Designing a nanobody against a bacterial carrier domain-containing protein

Target, the carrier domain-containing protein: MKHEQLVREFFARNAASSLPEGQDGLDVYYLDAGLIDSFGIVTMISDFESALGITFTAEDMQSYEFQTVGGLIGILDRLAASSAA

Starting nanobody (residues numbered sequentially along the chain): EVQLQESGGGLVQAGGSLRLSCAASGSISSNYVMGWYRQAPGKQREVVAVINSEGSTRYVDSVKGRFTISRDNAKNTVYLQMNSLKPEDTAVYYCNVFQFFPLLTGEWGKGTLVTVSS

The two are predicted to dock like this:
Amino acid sequence: MKHEQLVREFFARNAASSLPEGQDGLDVYYLDAGLIDSFGIVTMISDFESALGITFTAEDMQSYEFQTVGGLIGILDRLAASSAA
Amino acid sequence: EVQLQESGGGLVQAGGSLRLSCAASGSISSNYVMGWYRQAPGKQREVVAVINSEGSTRYVDSVKGRFTISRDNAKNTVYLQMNSLKPEDTAVYYCNVFQFFPLLTGEWGKGTLVTVSS
Repeated sequence: MKHEQLVREFFARNAASSLPEGQDGLDVYYLDAGLIDSFGIVTMISDFESALGITFTAEDMQSYEFQTVGGLIGILDRLAASSAA
Repeated sequence: EVQLQESGGGLVQAGGSLRLSCAASGSISSNYVMGWYRQAPGKQREVVAVINSEGSTRYVDSVKGRFTISRDNAKNTVYLQMNSLKPEDTAVYYCNVFQFFPLLTGEWGKGTLVTVSS
């Protein structure tokens, strides 16, 4: 996963609690767990779009993958590769 | 589908004030975050000020005490009052709304240029 560190650093700065190490952290349902609030979600989307030169689609944001830390990293990797950024 | 119409940008001298408006049309859910972002040339876009459906607000530190976000629920409009403007506030300002229920959706305005001359 090419963007794991970027995502983990975001949660380190913005989440109410730390992510577990390893795969357990990737399996966290951050939208359901109360890990970040609605302002945090808005910040996350804006920061990643600007930093990576990508745009989340409605389909991405509504996907099952978007709900977990690992799934989010996968979406970022796919979108960054597609933009040739 | 929500559409956003921005107004109020322009050229102003340092120390001056501007008020940005963003009118939302269409249906807005009862669970949203709406507000303003800006992007200066050669920089990443950053959140400036946001307000949620409960009226809570959040600002980037560089604008605290100078900018005020507010909401007129009757008009489905948010405002950004920008006081004590500085040349570093020069950017394109974008209105945005994210709605969280039943599905996460986001809409952006076209942007309005704010230029602060020294």

All structures and binding effects described here are computed, not measured.

1. Q: Would a mutant with N52→Y in CDR2 and F98→V in CDR3 beat the starting design, our first incumbent, at binding? A: Probably not; it is predicted to fall far short. In the incumbent, N52 rests against target F39, and F98 covers target V42 and I45. The mutant has no reliable modelled placement. Tyrosine may crowd F39, or valine may be too short to cover the hydrophobic patch, but the two effects cannot be separated.

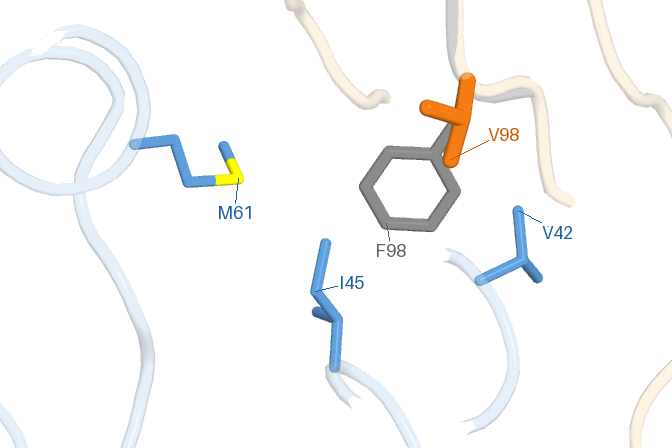
F98→V laid onto the earlier pose near target V42, I45 and M61, with the old side chain gray, the new one orange and target residues blue. Throughout, dashed lines are the polar contacts of just the one model drawn; the description keeps to bonds found in a majority of the models.

2. Q: Do L103→S and L104→M in CDR3 make a better binder? A: No, it is predicted to be about the same, so the incumbent stays. S103 meets target Q62 as leucine does. M104 keeps target F66 and reaches L31, but gives up M61 and a backbone hydrogen bond to Q62. The flexible methionine may simply trade one hydrophobic contact for another.

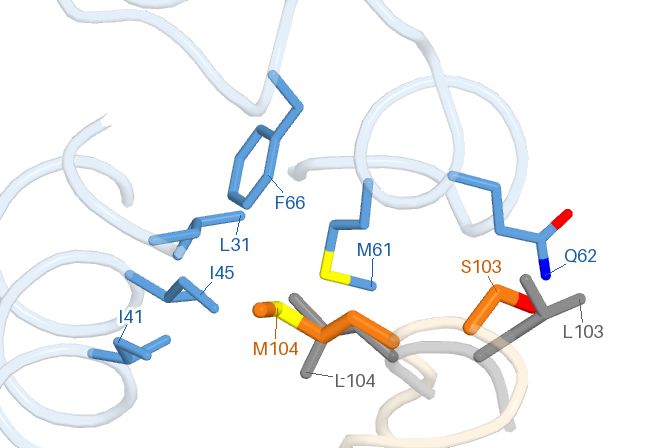
L103→S and L104→M with target L31, M61, Q62 and F66.

3. Q: Do R58→K in CDR2 and G106→E in CDR3 damage the interface? A: No, predicted binding holds, and the incumbent remains. K58 still lies against target F39 but lacks arginine's salt bridge to target D37. E106, like glycine, only grazes target M61. In the binder's framework, Q44 loses target S50 and R45 loses its salt bridge to target E49. These salt bridges therefore seem dispensable.

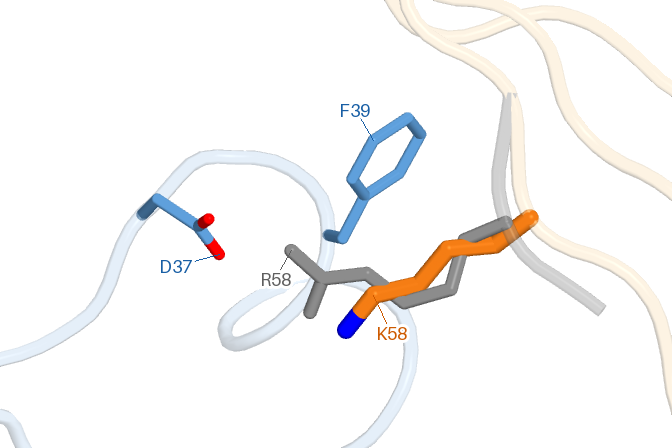
R58→K with target D37 and F39.

4. Q: How would you describe the impact of V33→I in CDR1 together with R58→K? A: Negligible, the prediction says, so neither is kept. I33 touches target S38, F39 and V42 just as valine does, suggesting room for an extra methyl group. K58 again retains F39 without the D37 salt bridge. Binder V47 gains target V42 and binder L103 gains target Q67, while the same Q44 and R45 contacts disappear.

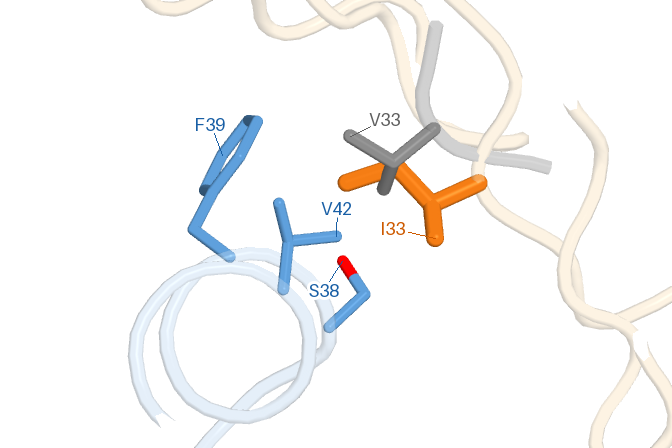
V33→I with target S38, F39 and V42.

5. Q: With I51→V in CDR2 and T105→V in CDR3, would the nanobody lose grip? A: No, its predicted grip stays about the same, and the incumbent stands. Before and after, position 51 only skims target F39 and position 105 only skims target Q62. Modest changes to such peripheral side chains probably leave the buried surface much as it is.

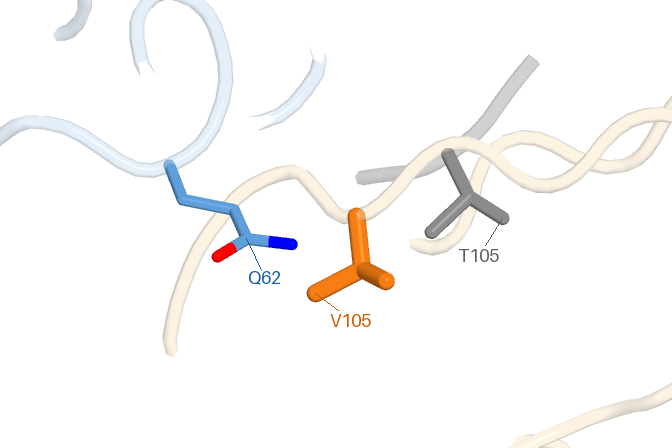
T105→V with target Q62.

6. Q: Would R58→L and L104→I be worth keeping? A: Yes, predicted binding improves, and this mutant becomes the incumbent. L58 gives up the salt bridge to target D37 but stays on F39, whose aromatic ring plausibly suits a nonpolar neighbour. I104 loses leucine's contacts with target M61 and F66 and its backbone hydrogen bond to Q62, which it now merely brushes. Elsewhere, binder L103 picks up M61, binder Q44 hydrogen-bonds to the backbone of target E49 and I54, and binder R45 loses its salt bridge. With gains and losses so mixed, neither substitution can take the credit alone.

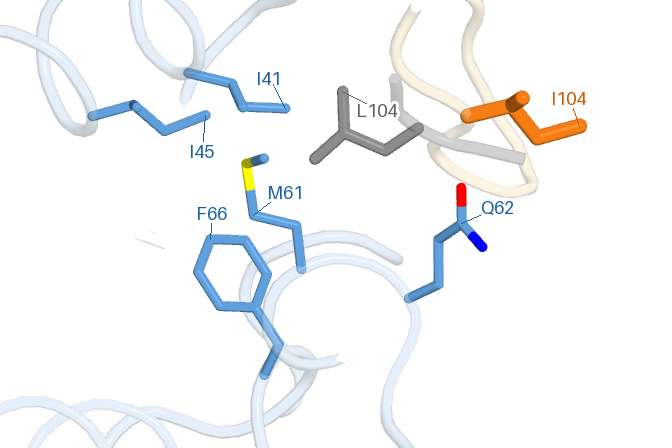
L104→I with target M61, Q62 and F66.

7. Q: Would a mutant with T57→F in CDR2 and G106→R beat the incumbent? A: Most likely, yes; it is predicted to bind better and takes over. F57, like threonine, hardly reaches target F39. G106 has no consistent partner here, whereas R106 forms a salt bridge with target E49 and a hydrogen bond to the backbone of target F56. Arginine's reach and positive charge make it the likelier contributor, though it is not tested alone. Binder L103 regains target Q62, and I104 recovers M61 and the backbone bond to Q62. Binder Y37 loses target V42, and Q44 loses its new hydrogen bonds.

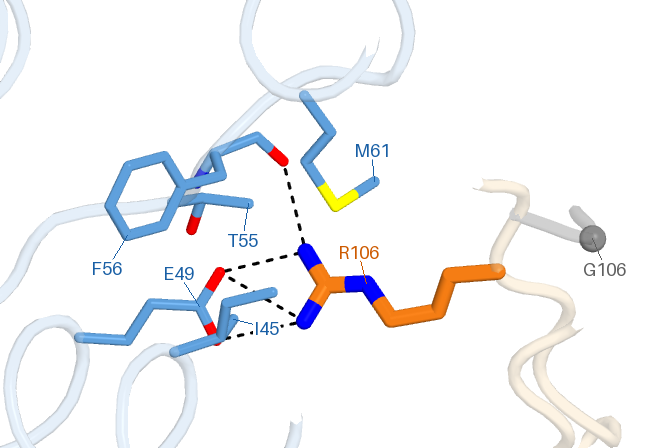
G106→R with target E49, F56 and M61.

8. Q: Do F57→L and I104→T make a better binder? A: No, a worse one by prediction, so both are dropped. Position 57 remains at the fringe of target F39. T104 keeps target M61 and the backbone hydrogen bond to Q62, but loses the contact that I104 makes with F66 in this incumbent. A smaller, polar side chain probably suits that hydrophobic patch poorly, although L57 may contribute too.

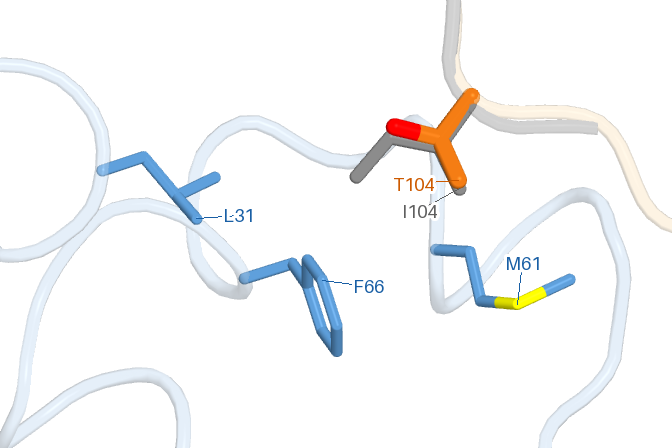
I104→T with target L31, M61 and F66.

9. Q: Do V33→I and F98→L damage the interface? A: No, binding is expected to hold, and the incumbent is unchanged. I33 preserves the contacts with target S38, F39 and V42. L98 keeps target I45 but lets go of V42. Along CDR3, L103 gains target Y64, T105 gains Q62 and R106 gains M61, while I104 loses M61 and its backbone bond to Q62. The loop appears to redistribute its contacts with no net benefit.

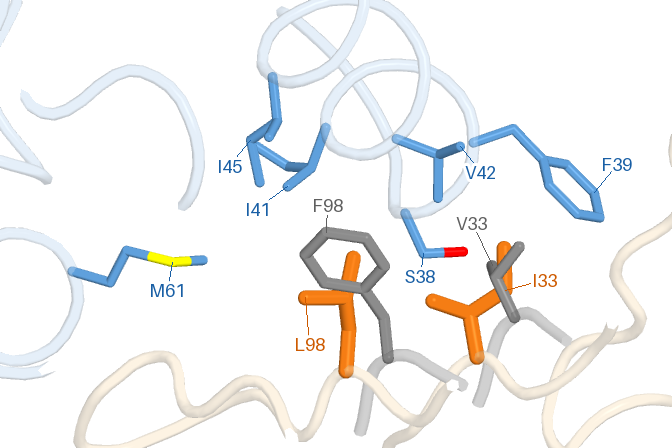
V33→I and F98→L with target S38, F39, V42 and I45.

10. Q: What is the impact of I51→F and R106→V on binding? A: Negative, most likely, and the incumbent stays. F51 is as marginal to target F39 as isoleucine. V106 touches target M61, but its short, nonpolar side chain can form neither the salt bridge to E49 nor arginine's hydrogen bond to the F56 backbone. Those losses are the visible explanation, though a bulkier residue at 51 could also disturb the nanobody.

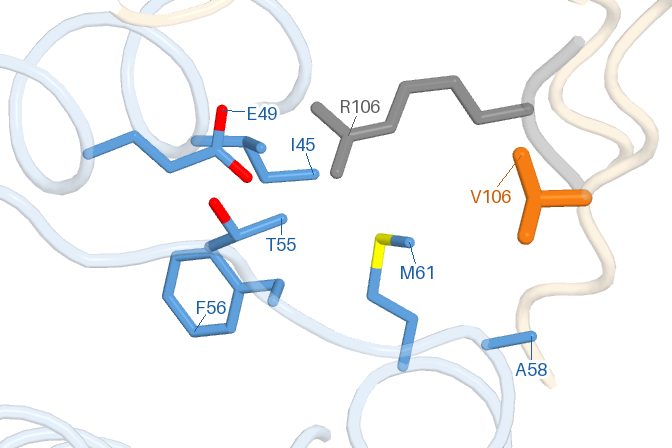
R106→V with target E49, F56 and M61.

11. Q: With V33→K and the CDR2 substitution S56→Y, would the nanobody lose grip? A: Yes, its predicted grip loosens greatly, and the mutant is discarded. In the incumbent, V33 nestles against target S38, F39 and V42, and S56 borders F39. The mutant has no trustworthy bound arrangement to inspect. Burying lysine's charge on this largely nonpolar surface could be costly, and tyrosine could crowd F39.

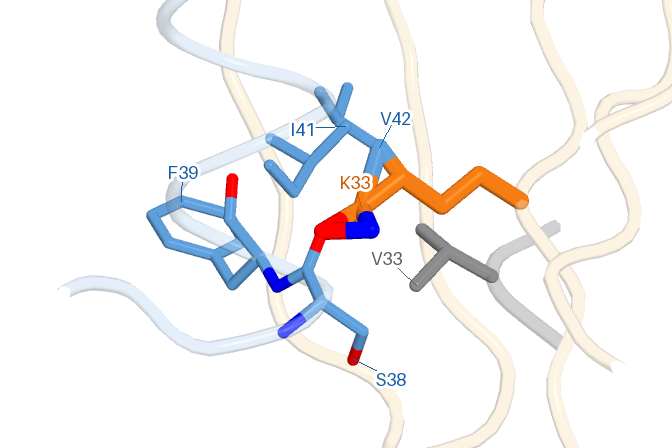
V33→K with target S38, F39 and V42.

12. Q: Would F98→L and T105→Y be worth keeping? A: Yes, computed binding improves, making this the new incumbent. L98 exchanges target V42 for I41 while retaining I45. Y105 lies against target Q62, which threonine scarcely reaches. Binder Q44 gains a hydrogen bond to target S50, binder P102 a backbone hydrogen bond to target Q67, and binder L103 a contact with target Y64, while I104 loses its backbone bond to Q62. Since F98→L brings no gain alongside V33→I, tyrosine's broad ring may be what helps, alone or in concert with L98.

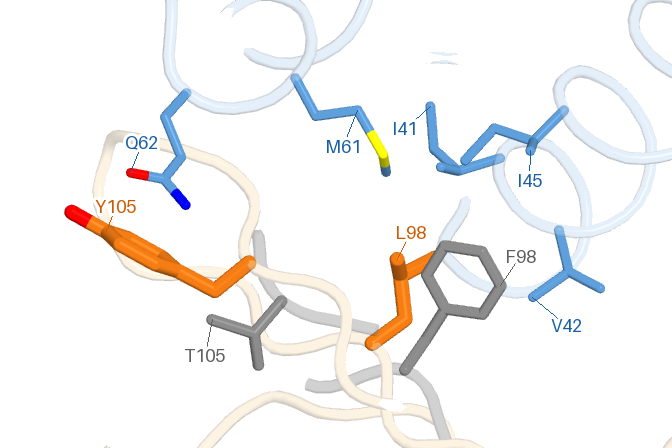
F98→L and T105→Y with target I41, V42, I45 and Q62.

13. Q: Would a mutant with F100→L and P102→V in CDR3 beat the incumbent? A: Probably not; they are predicted to be about even, so neither is adopted. F100 spans target L31, S38 and I41, while the smaller L100 keeps only S38. V102 preserves the backbone hydrogen bond to target Q67 and adds contact with Y64, and binder N52 gains a hydrogen bond to target S38. These gains may offset the missing ring.

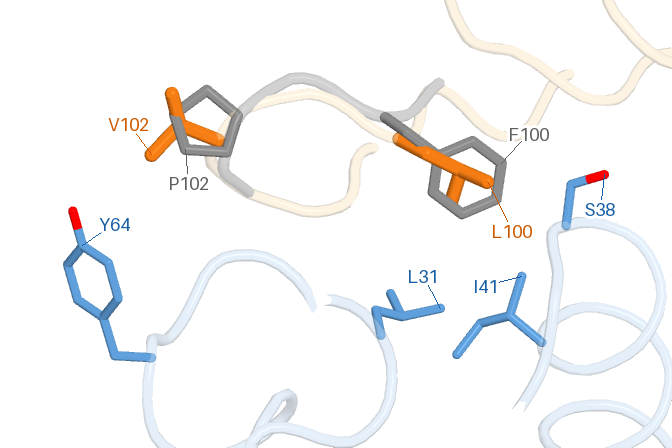
F100→L and P102→V with target L31, S38, I41 and Y64.

14. Q: Do V33→Y and N52→F make a better binder? A: No, a far worse one is predicted, and the incumbent remains. V33 and N52 both adjoin target F39, with V33 also meeting S38 and V42. With rings at both positions, no dependable pose emerges. Crowding around F39 is a plausible cause and would also fit the result for N52→Y, although none of these substitutions is tested singly.

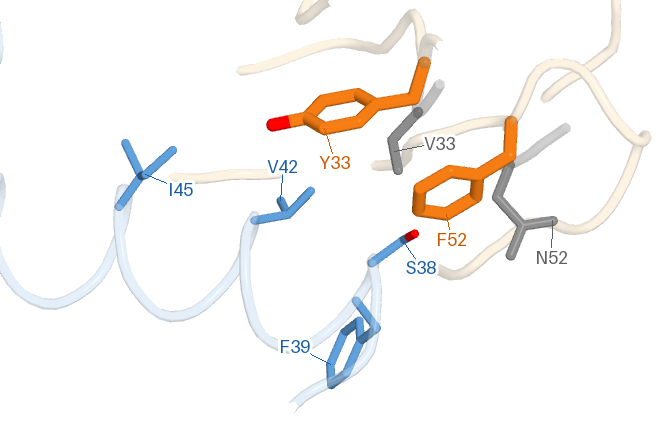
V33→Y and N52→F with target S38, F39 and V42.

15. Q: Do V33→I and Y105→Q damage the interface? A: Yes, binding likely suffers, so neither is kept. I33 still meets target S38, F39 and V42, and Q105 still meets target Q62, so the contacts do not explain the decline. Because V33→I appears in other mutants without harm, suspicion falls on replacing tyrosine's flat ring with a more flexible polar side chain.

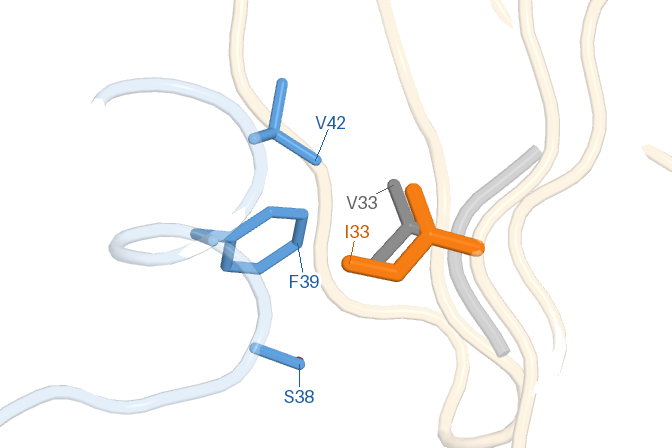
V33→I with target S38, F39 and V42.

16. Q: How would you describe the impact of Y105→F and R106→N? A: Negative, according to the prediction, and the incumbent holds. F105 stays against target Q62. N106 retains target M61 but loses the E49 salt bridge and the hydrogen bond to the F56 backbone. As with valine at 106, this suggests that touching M61 cannot replace arginine's reach and charge, though losing the tyrosine hydroxyl may also matter.

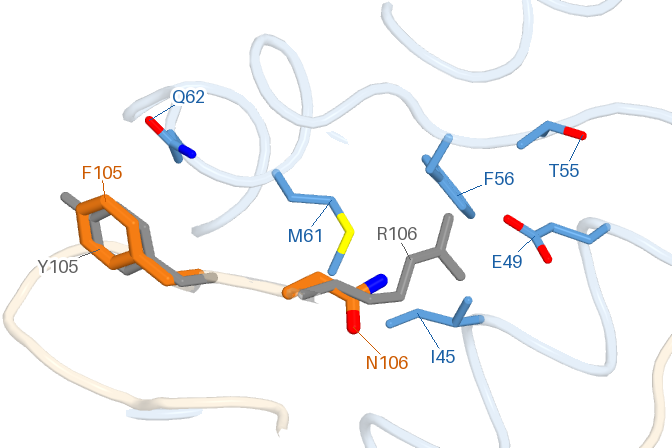
Y105→F and R106→N with target E49, F56, M61 and Q62.

The best design is mutant 12, which carries T57→F, R58→L, F98→L, L104→I, T105→Y and G106→R. It is predicted to bind far better than the starting nanobody, with moderate confidence in its modelled interface.

Its sequence: EVQLQESGGGLVQAGGSLRLSCAASGSISSNYVMGWYRQAPGKQREVVAVINSEGSFLYVDSVKGRFTISRDNAKNTVYLQMNSLKPEDTAVYYCNVLQFFPLIYREWGKGTLVTVSS

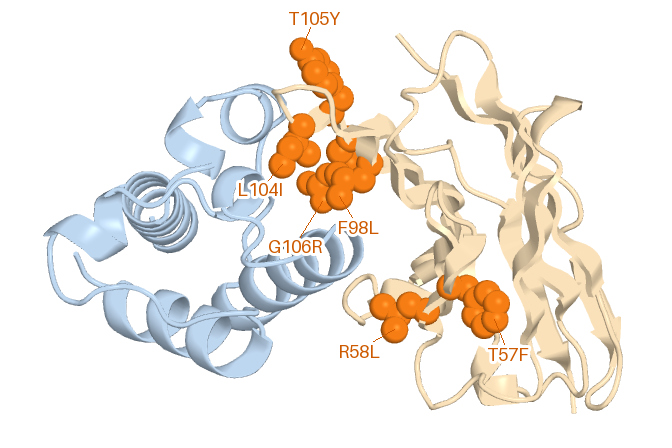
The final complex, with the target pale blue, the binder pale orange and side chains that differ from the start as orange spheres.

What the predictions favor against this target is nonpolar coverage of its helices, with polar links alongside. Around target S38, F39 and V42, they favor valine or isoleucine at binder position 33 and compact residues at 52 and 56, with V50 and L58 also against F39. Target L31, I41, I45 and F66 suit hydrophobic CDR3 side chains, here L98, F100 and I104. Target Q62 appears to prefer tyrosine at binder 105, while binder P102 and L103 meet target Q67 and Y64, and framework Q44 hydrogen-bonds to target S50. Target E49 and the F56 backbone favor a long, positively charged arginine at binder 106, whereas a salt bridge to target D37 seems optional.

The predictions argue against lysine or tyrosine at binder 33, aromatic rings at 52 or 56, valine at 98, threonine at 104, glutamine at 105, and valine or asparagine at 106. Each warning comes from paired substitutions, so the blame on any single residue remains an inference.